# Nanobody substitutions at a helical site on bacterial acylphosphatase

An arginine projects from a helix of the target, a bacterial acylphosphatase, offering a binder both a charged tip and a long aliphatic stem. Around it lie glutamates, a small hydrophobic patch and several loop residues. The designs described here are variants of a nanobody (VHH) directed at this surface. All structures and effects come from computation, not from experimental measurement.

Target sequence: MVKKSIERLHATVFGRVQGVSFRFYTRDTASELDLTGWVANRYDGSVEVVAEGPRAALDRLLEFLHQGPPMARIDQVQHEYFPATGEFKHFTIE

Starting nanobody sequence: QVQLVESGGGMVQPGGSLRLSCAASGFAFYLFDMSWVRRAPGKGPEWVSYISINGSEIDYADSVKGRFTISRDNAKNTLYLQMNSLKPEDTALYYCARVKVSSDELVYAIWGQGTQVTVSS

Computed backbone of the complex, before any changes:
């Protein structure tokens, strides 16, 4: 069995993204991708996501962030990749 | 709840055809690669076919290549397996499986209940 390195995705999602179940869909999607981390609303109206796991799974989560749940309108997704810290046990809503 | 439900199995004579379907629910189907796996009586699981999220990568076990065609409809959350030129050796319980994204190997976290395919005279 070959271990894959894990990375960290830090993303900020802009648009009509609060009040549209974005955090619930993000948590469920991240959990199904076996990612850890968190999603939170920011007071500027954006949604912030931190996720850790294999790069392939993070890329799939990023694809979801560009699409969003049905009621969302995604204007922009900003993201960066970093080395993971391994600090998270689950993916939570903050 | 995460669920995969296979259908379309049955009895068929050698040389016949069947089309299997797998209905997915409870997760974002379009984000996951999928496989068909089969289990013949008294044997372990045998990988049959794989399809990537957008269908750009497709692969088959040598034993079915040229006879089986995997496809998916992401709008309908459904995976398919068209099986032509069926042989007695294709007799098995067929499962669709969701591929774990974080692995270099085909590792399956979620399975359906299976649909039985029986090829005999």
């Amino acid at each position: 069995m070959v271990k894959k390195s894990i990375e960290r995705l830090h993303a900020t999602v802009f648009g009509r993204v609060q009040g549209v179940s974005f955090r619930f869909y993000t948590r469920d999607t991240a959990s199904e991708l076996d990612l850890t981390g968190w999603v939170a609303n920011r007071y500027d109206g954006s949604v912030e996501v931190v996720a850790e796991g294999p790069r392939a799974a993070l890329d799939r989560l990023l694809e979801f962030l560009h699409q969003g749940p049905p009621m969302a309108r995604i204007d922009q997704v900003q993201h960066e990749y970093f080395p993971a810290t391994g600090e998270f046990k689950h993916f939570t809503i903050e | 709840q995460v669920q995969l439900v296979e259908s379309g199995g049955g009895m068929v004579q050698p040389g016949g055809s069947l089309r299997l379907s797998c209905a997915a629910s409870g997760f974002a189907f379009y984000l996951f690669d999928m496989s068909w796996v089969r289990r013949a009586p008294g044997k372990g699981p045998e990988w049959v076919s794989y399809i990537s999220i957008n269908g750009s990568e497709i692969d088959y076990a040598d034993s079915v290549k040229g006879r089986f065609t995997i496809s998916r409809d992401n709008a309908k959350n459904t995976l398919y397996l068209q099986m032509n030129s069926l042989k007695p050796e294709d007799t098995a319980l067929y499962y669709c499986a969701r591929v774990k994204v974080s692995s270099d190997e085909l590792v399956y976290a979620i399975w359906g209940q299976g649909t039985q395919v029986t090829v005999s005279s």

Residues are numbered sequentially along each chain, not by an antibody scheme. In the starting model, target Arg60 forms a salt bridge with binder Asp33, hydrogen bonds to the backbone of binder Leu31 and lies against Ile53 of CDR2. Within CDR1, Tyr30 rests on target Gln67, Leu31 on target Glu63, and Phe32 on target Glu32 and Leu33. From CDR3, Arg98 pairs with target Glu32 and Asp104 with target Lys4, while Val101 covers target Leu33, Ala56 and Ala57, and Ser102 meets target Pro54.

## The CDR1 and CDR3 contacts

With D104Y in CDR3, the nanobody is predicted to bind much more weakly than the starting design. Asp104 forms a salt bridge with target Lys4, whereas the tyrosine variant cannot be placed reliably on the target. Trading a small acid for a bulky neutral ring may be unfavorable beside this lysine, although charge and size cannot be separated here.

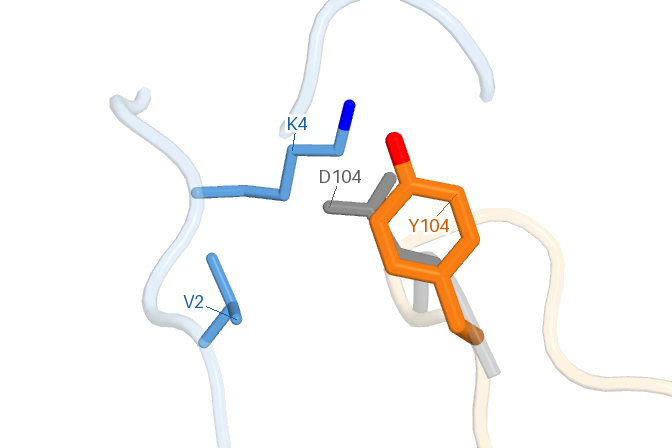
D104Y laid onto the starting pose near target Val2 and Lys4, with the old side chain in gray, the new one in orange and target residues in blue. In every panel, a dashed line is a polar contact in that particular model; the text goes by what most predictions agree on, which may be fewer bonds.

F32Y, in CDR1, gives a far poorer predicted binder than the start. Phe32 lies against target Glu32 and Leu33, and with tyrosine there is no dependable model of the complex. The two side chains differ only by a hydroxyl, which suggests that the ring tip has little room or no suitable polar partner.

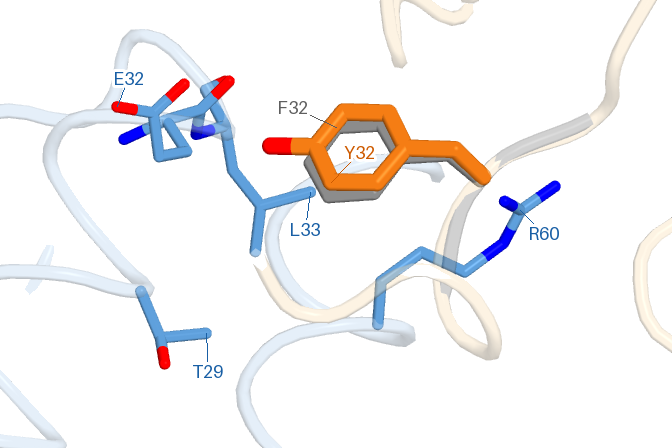
F32Y superimposed on the starting pose, with target Thr29, Glu32, Leu33 and Arg60.

Combining L31I in CDR1 with S102Y and D104E in CDR3 has a strongly negative predicted effect. In the starting design, Leu31 engages target Arg60 and Glu63, Ser102 touches target Pro54, and Asp104 pairs with target Lys4. The variant's binding geometry is uncertain. Altered branching at position 31 or added bulk at 102 could be responsible, but this design isolates none of the substitutions.

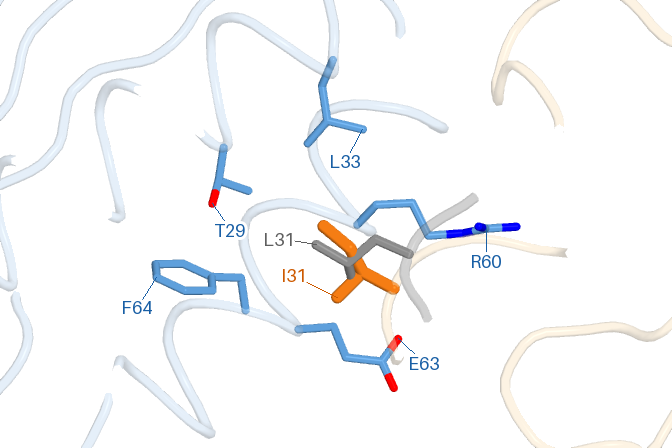
The L31I substitution among target Thr29, Leu33, Arg60, Glu63 and Phe64.

The CDR1 substitution Y30F is predicted to weaken binding relative to the start. Tyr30 rests against target Gln67, and although phenylalanine keeps the ring, the variant takes up no well-defined position. The hydroxyl may suit the polar surroundings of the glutamine amide.

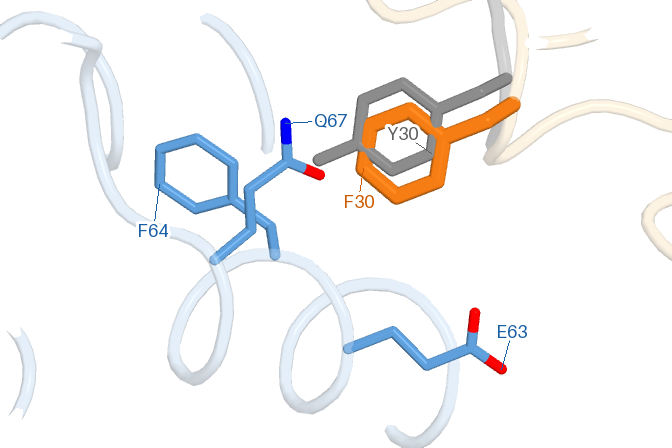
Y30F beside target Glu63, Phe64 and Gln67.

A design carrying Y30K, L31V and F32R is a much poorer predicted binder than the start. The original CDR1 residues form a continuous nonpolar and aromatic stretch that meets target Gln67, Glu63, Glu32 and Leu33. No trustworthy contacts can be assigned to their replacements. Exchanging both rings for flexible cations while shortening the leucine probably disrupts this surface, though the share of each change is unknown.

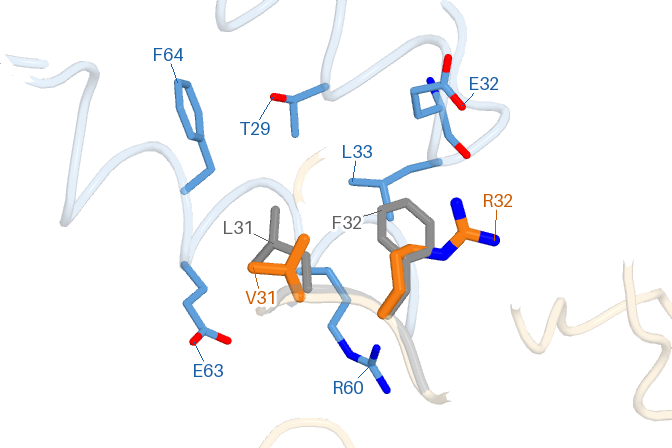
L31V and F32R laid onto the starting pose, with target Thr29, Glu32, Leu33, Arg60, Glu63 and Phe64.

For S102T in CDR3, the predicted effect is negative, and the start remains the best design so far. Ser102 sits against target Pro54, but threonine holds no consistent contact, and neighboring binder Val101 loses its packing against target Leu33. The extra methyl group may crowd the loop and shift it on the hydrophobic patch.

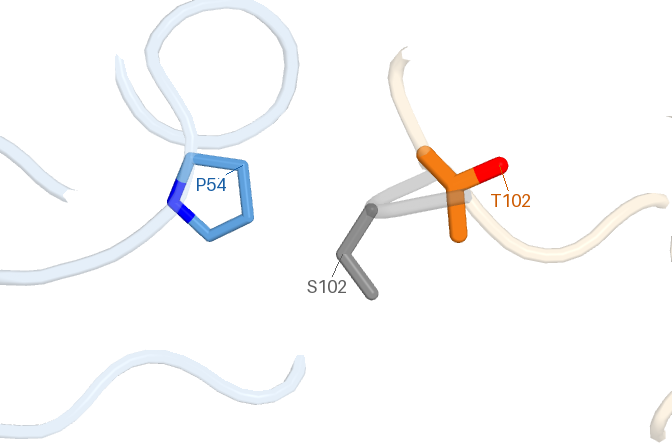
S102T next to target Pro54.

## CDR2 and the Arg60 helix

The I53Y design is predicted to bind more tightly than the start. Both isoleucine and tyrosine at this CDR2 position lie against target Arg60, so the contact partner alone does not explain the gain. An aromatic ring plausibly offers a broader face to the arginine's stem and flat guanidinium group. This becomes the best design so far, and Tyr53 is carried forward.

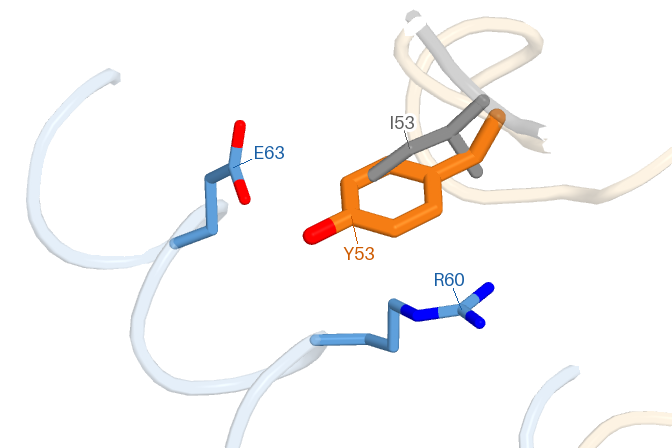
I53Y with target Arg60 and Glu63.

## Around target Leu33, Asp34 and Pro54

Adding K100R in CDR3 to the Tyr53 design produces a far poorer predicted binder. Lys100 only grazes target Asp34, whereas arginine forms a salt bridge with it. These contacts do not account for the result, and they show that a new ion pair in a model need not improve the interface as a whole.

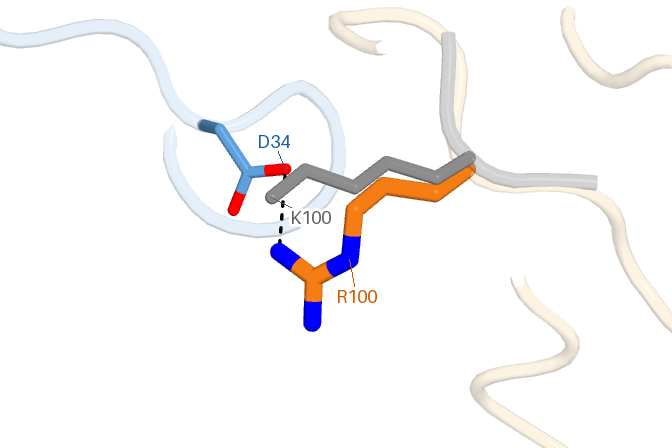
K100R beside target Asp34.

S102T, now in the presence of Tyr53, is predicted to bind more weakly than the best design so far. The serine's contact with target Pro54 again disappears, and threonine finds no lasting partner. The same result in both backgrounds suggests that a beta-branched side chain fits poorly at this point in CDR3.

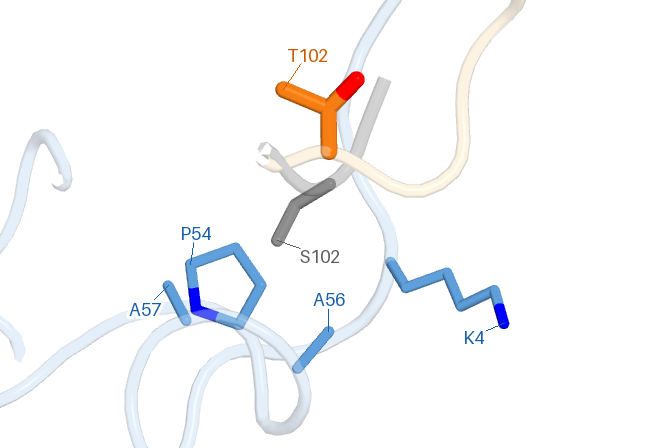
S102T with target Lys4, Pro54, Ala56 and Ala57.

The predicted effect of F32W on the Tyr53 design is negative. Tryptophan preserves the phenylalanine's contacts with target Glu32 and Leu33, but adjacent binder Leu31 gives up the packing against target Arg60 that it has in this background. The larger ring appears to be accommodated at the expense of its CDR1 neighbor.

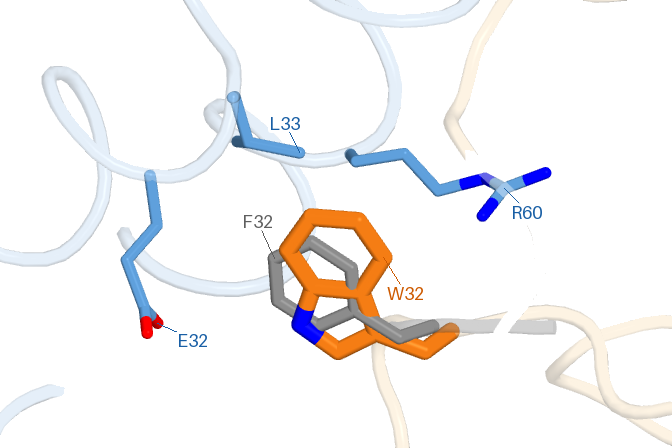
F32W against target Glu32, Leu33 and Arg60.

S102G makes a better predicted binder than the Tyr53 design. Where serine rests on target Pro54, glycine only brushes target Lys4, Pro54 and Ala56, while binder Lys100 gains a salt bridge to target Asp34. Removing the side chain may let CDR3 settle closer or adopt a more favorable backbone conformation, consistent with the cost of threonine here. The best design so far now carries Tyr53 and Gly102.

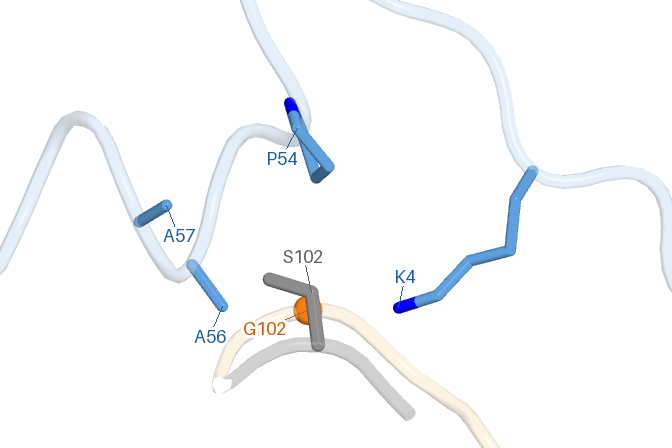
S102G near target Lys4, Pro54, Ala56 and Ala57.

## CDR1 across the target helices

When Y30H and D33R in CDR1 are introduced with D104L in CDR3, the nanobody is predicted to bind much more weakly. In the best design so far, Tyr30 both lies against and hydrogen bonds to target Gln67, Asp33 pairs with target Arg60, and Asp104 no longer has a stable partner. The variant yields no reliable arrangement of the chains. Repulsion between the new Arg33 and target Arg60 is a plausible cause, but the other substitutions may also contribute.

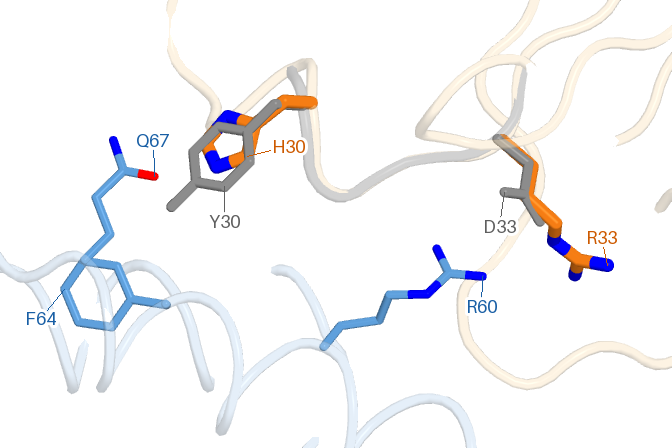
Y30H and D33R overlaid on the earlier design's pose, with target Arg60, Phe64 and Gln67.

L31T alone has a large negative predicted effect on the best design so far. Leu31 packs against target Arg60 and hydrogen bonds to it through the backbone, while the placement of the threonine variant is unresolved. Threonine has the same backbone groups, so its shorter, polar, beta-branched side chain probably fails to provide the packing that holds them in position.

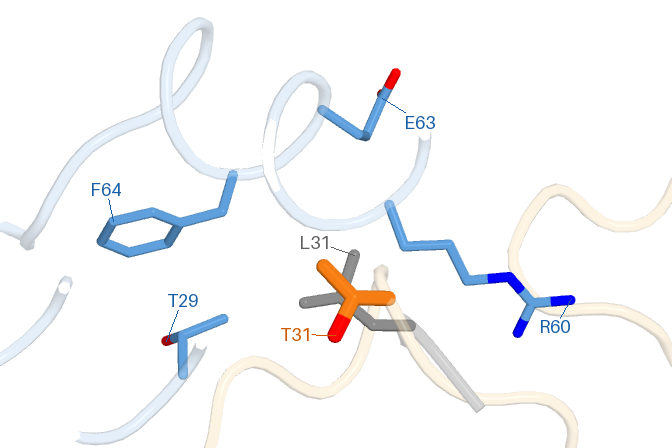
L31T among target Thr29, Arg60, Glu63 and Phe64.

The F32Q design is a much poorer predicted binder than the best design so far. Glutamine replaces ring packing on target Glu32 and Leu33 with a hydrogen bond to the Glu32 backbone, and binder Ala28 gains packing and a backbone hydrogen bond with the same glutamate. However, binder Tyr30 stops packing against target Gln67, binder Leu31 stops packing against target Arg60, and binder Arg98 loses its salt bridge to target Glu32. The phenyl ring thus seems to position much of the surrounding interface in a way that the new polar contacts do not.

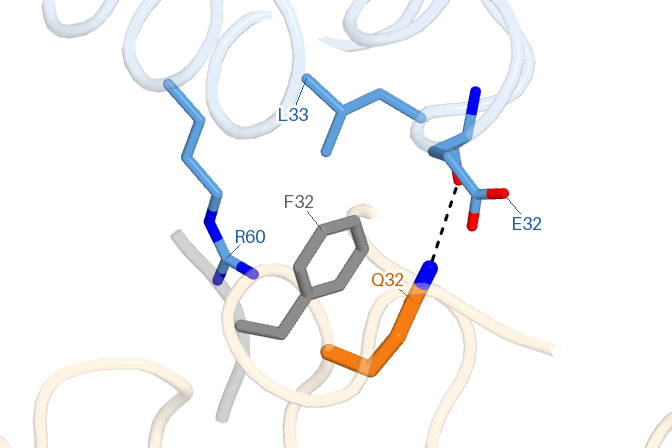
F32Q with target Glu32, Leu33 and Arg60.

## From the Lys4 edge to Arg60

Together, I58T in CDR2 and D104E and A109S in CDR3 give a design predicted to bind more tightly. Positions 58 and 109 make no persistent target contact before or after. Glu104 lightly touches target Val2 and Lys4, where Asp104 has no steady partner, and binder Leu31 regains packing against target Glu63. The longer acid may reach the lysine more easily, but the contact is slight and no substitution can be credited individually. All three are carried forward in the new best design so far.

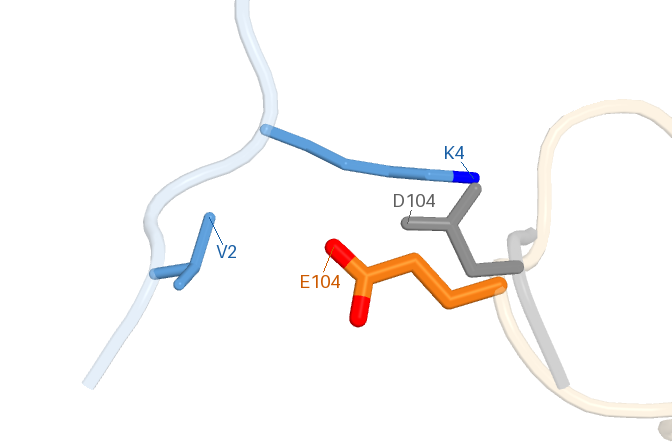
The D104E substitution near target Val2 and Lys4.

S103T leaves predicted binding essentially unchanged. Ser103 in CDR3 makes only glancing contact with target Lys4, and threonine keeps no regular contact, while binder Tyr53 picks up packing against target Glu63. The position appears peripheral enough to tolerate an added methyl group. Serine is retained.

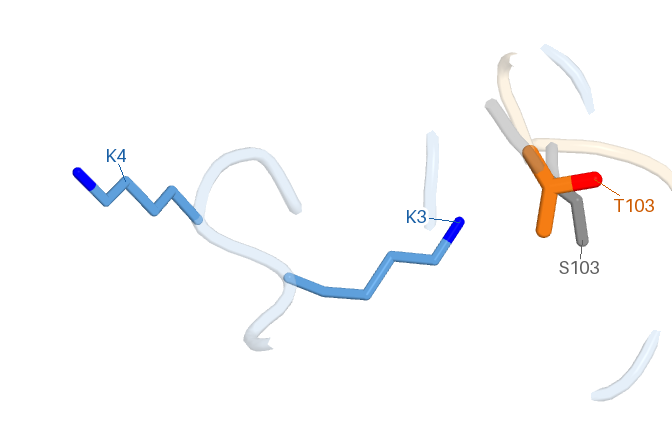
S103T beside target Lys3 and Lys4.

With G102T, binding is predicted to be weaker than for the best design so far. In that design, Gly102 makes a backbone hydrogen bond with target Lys4. Threonine loses this bond and establishes nothing in its place. It has now fared worse than both serine and glycine, which supports the inference that this part of the loop needs a very small residue.

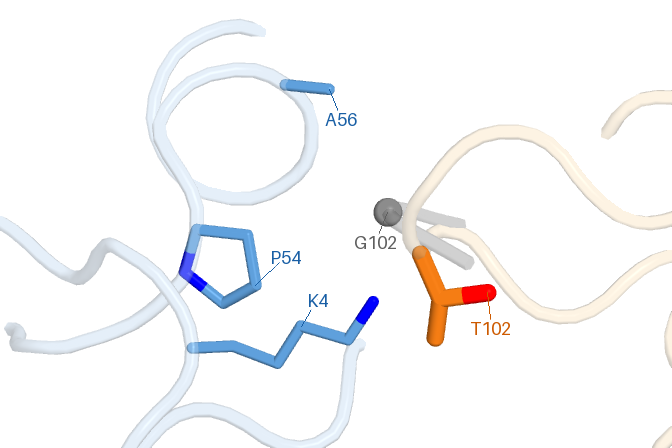
G102T with target Lys4, Pro54 and Ala56.

The CDR3 combination of V101Y, G102S and E104D has a strongly negative predicted effect. Tyr101 keeps the valine's contacts with target Leu33, Ala57 and Arg60 but not Ala56. Ser102 lacks the glycine's hydrogen bond to target Lys4 and merely skims target Asp34 and Pro54, and Asp104 loses the glutamate's light contacts. Elsewhere, binder Tyr30 gains a hydrogen bond to target Gln67 and binder Tyr53 packs against target Glu63, but the backbone bond from binder Leu31 to target Arg60 and the salt bridge from binder Lys100 to target Asp34 both disappear. A large ring on the shallow alanine patch may displace the nanobody, although its effect cannot be separated from the two reversions.

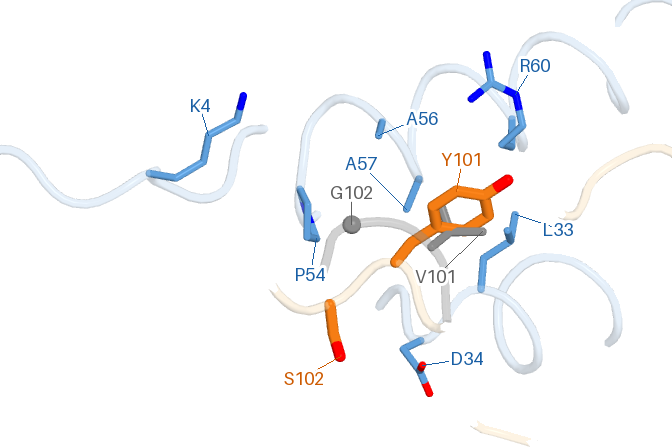
V101Y and G102S with target Lys4, Leu33, Asp34, Pro54, Ala56, Ala57 and Arg60.

D33W in CDR1 yields a far poorer predicted binder than the best design so far. Asp33 forms the salt bridge with target Arg60, and with tryptophan the complex cannot be modelled with confidence. Both designs that replace this aspartate fare badly, suggesting that a compact acid suits the arginine's tip, though both also add considerable bulk.

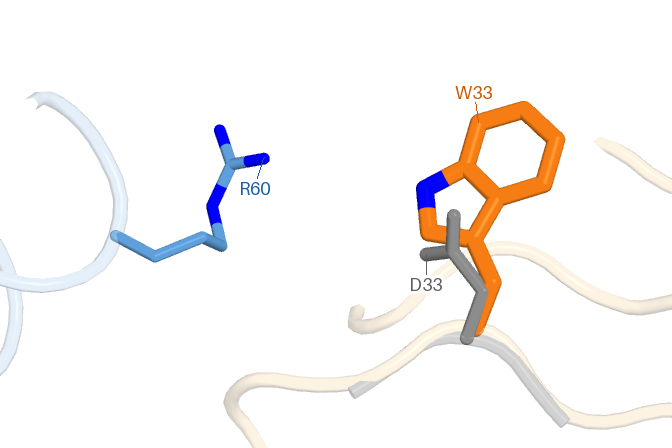
D33W next to target Arg60.

## The interface as a whole

The best design overall carries I53Y, I58T, S102G, D104E and A109S. It is predicted to bind much more tightly than the start, and its interface is modelled with confidence.

Final nanobody sequence: QVQLVESGGGMVQPGGSLRLSCAASGFAFYLFDMSWVRRAPGKGPEWVSYISYNGSETDYADSVKGRFTISRDNAKNTLYLQMNSLKPEDTALYYCARVKVGSEELVYSIWGQGTQVTVSS

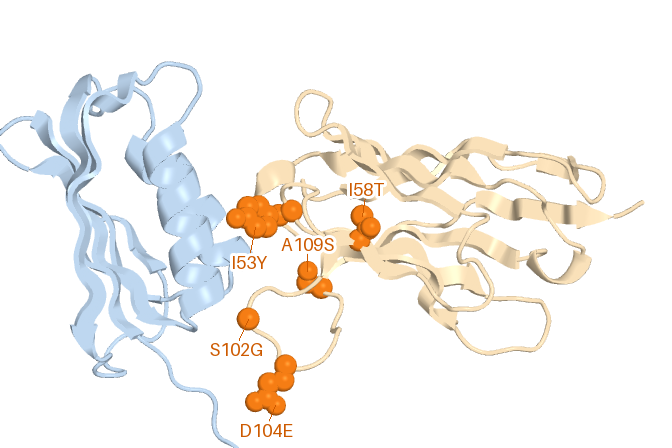
The final complex, with the target in pale blue, the binder in pale orange and side chains that differ from the start as orange spheres.

The predictions favor a binder that surrounds target Arg60 with complementary chemistry: aspartate at position 33 for the salt bridge, leucine at 31 for packing and a backbone hydrogen bond, and tyrosine at 53, which in the final model also hydrogen bonds to target Glu63. On either side, they favor tyrosine at 30 against target Gln67 and phenylalanine at 32 against target Glu32 and Leu33.

In CDR3, the favored arrangement places a compact valine at 101 on the target's leucine and alanine patch, followed by glycine at 102, whose backbone reaches target Lys4. Binder Arg98 and Lys100 pair with target Glu32 and Asp34, respectively. An acid at 104 remains near the target's lysine, although the individual value of Glu104, like that of Thr58 and Ser109, is unresolved.

The predictions argue against enlarging the residue at binder position 32 or making it polar, removing the hydroxyl at 30, placing threonine at 31 or 102, using arginine at 100, and exchanging the acids at 33 or 104 for bulky rings. Overall, they favor side chains closely matched in size to this surface over extra polar contacts that disturb the existing fit.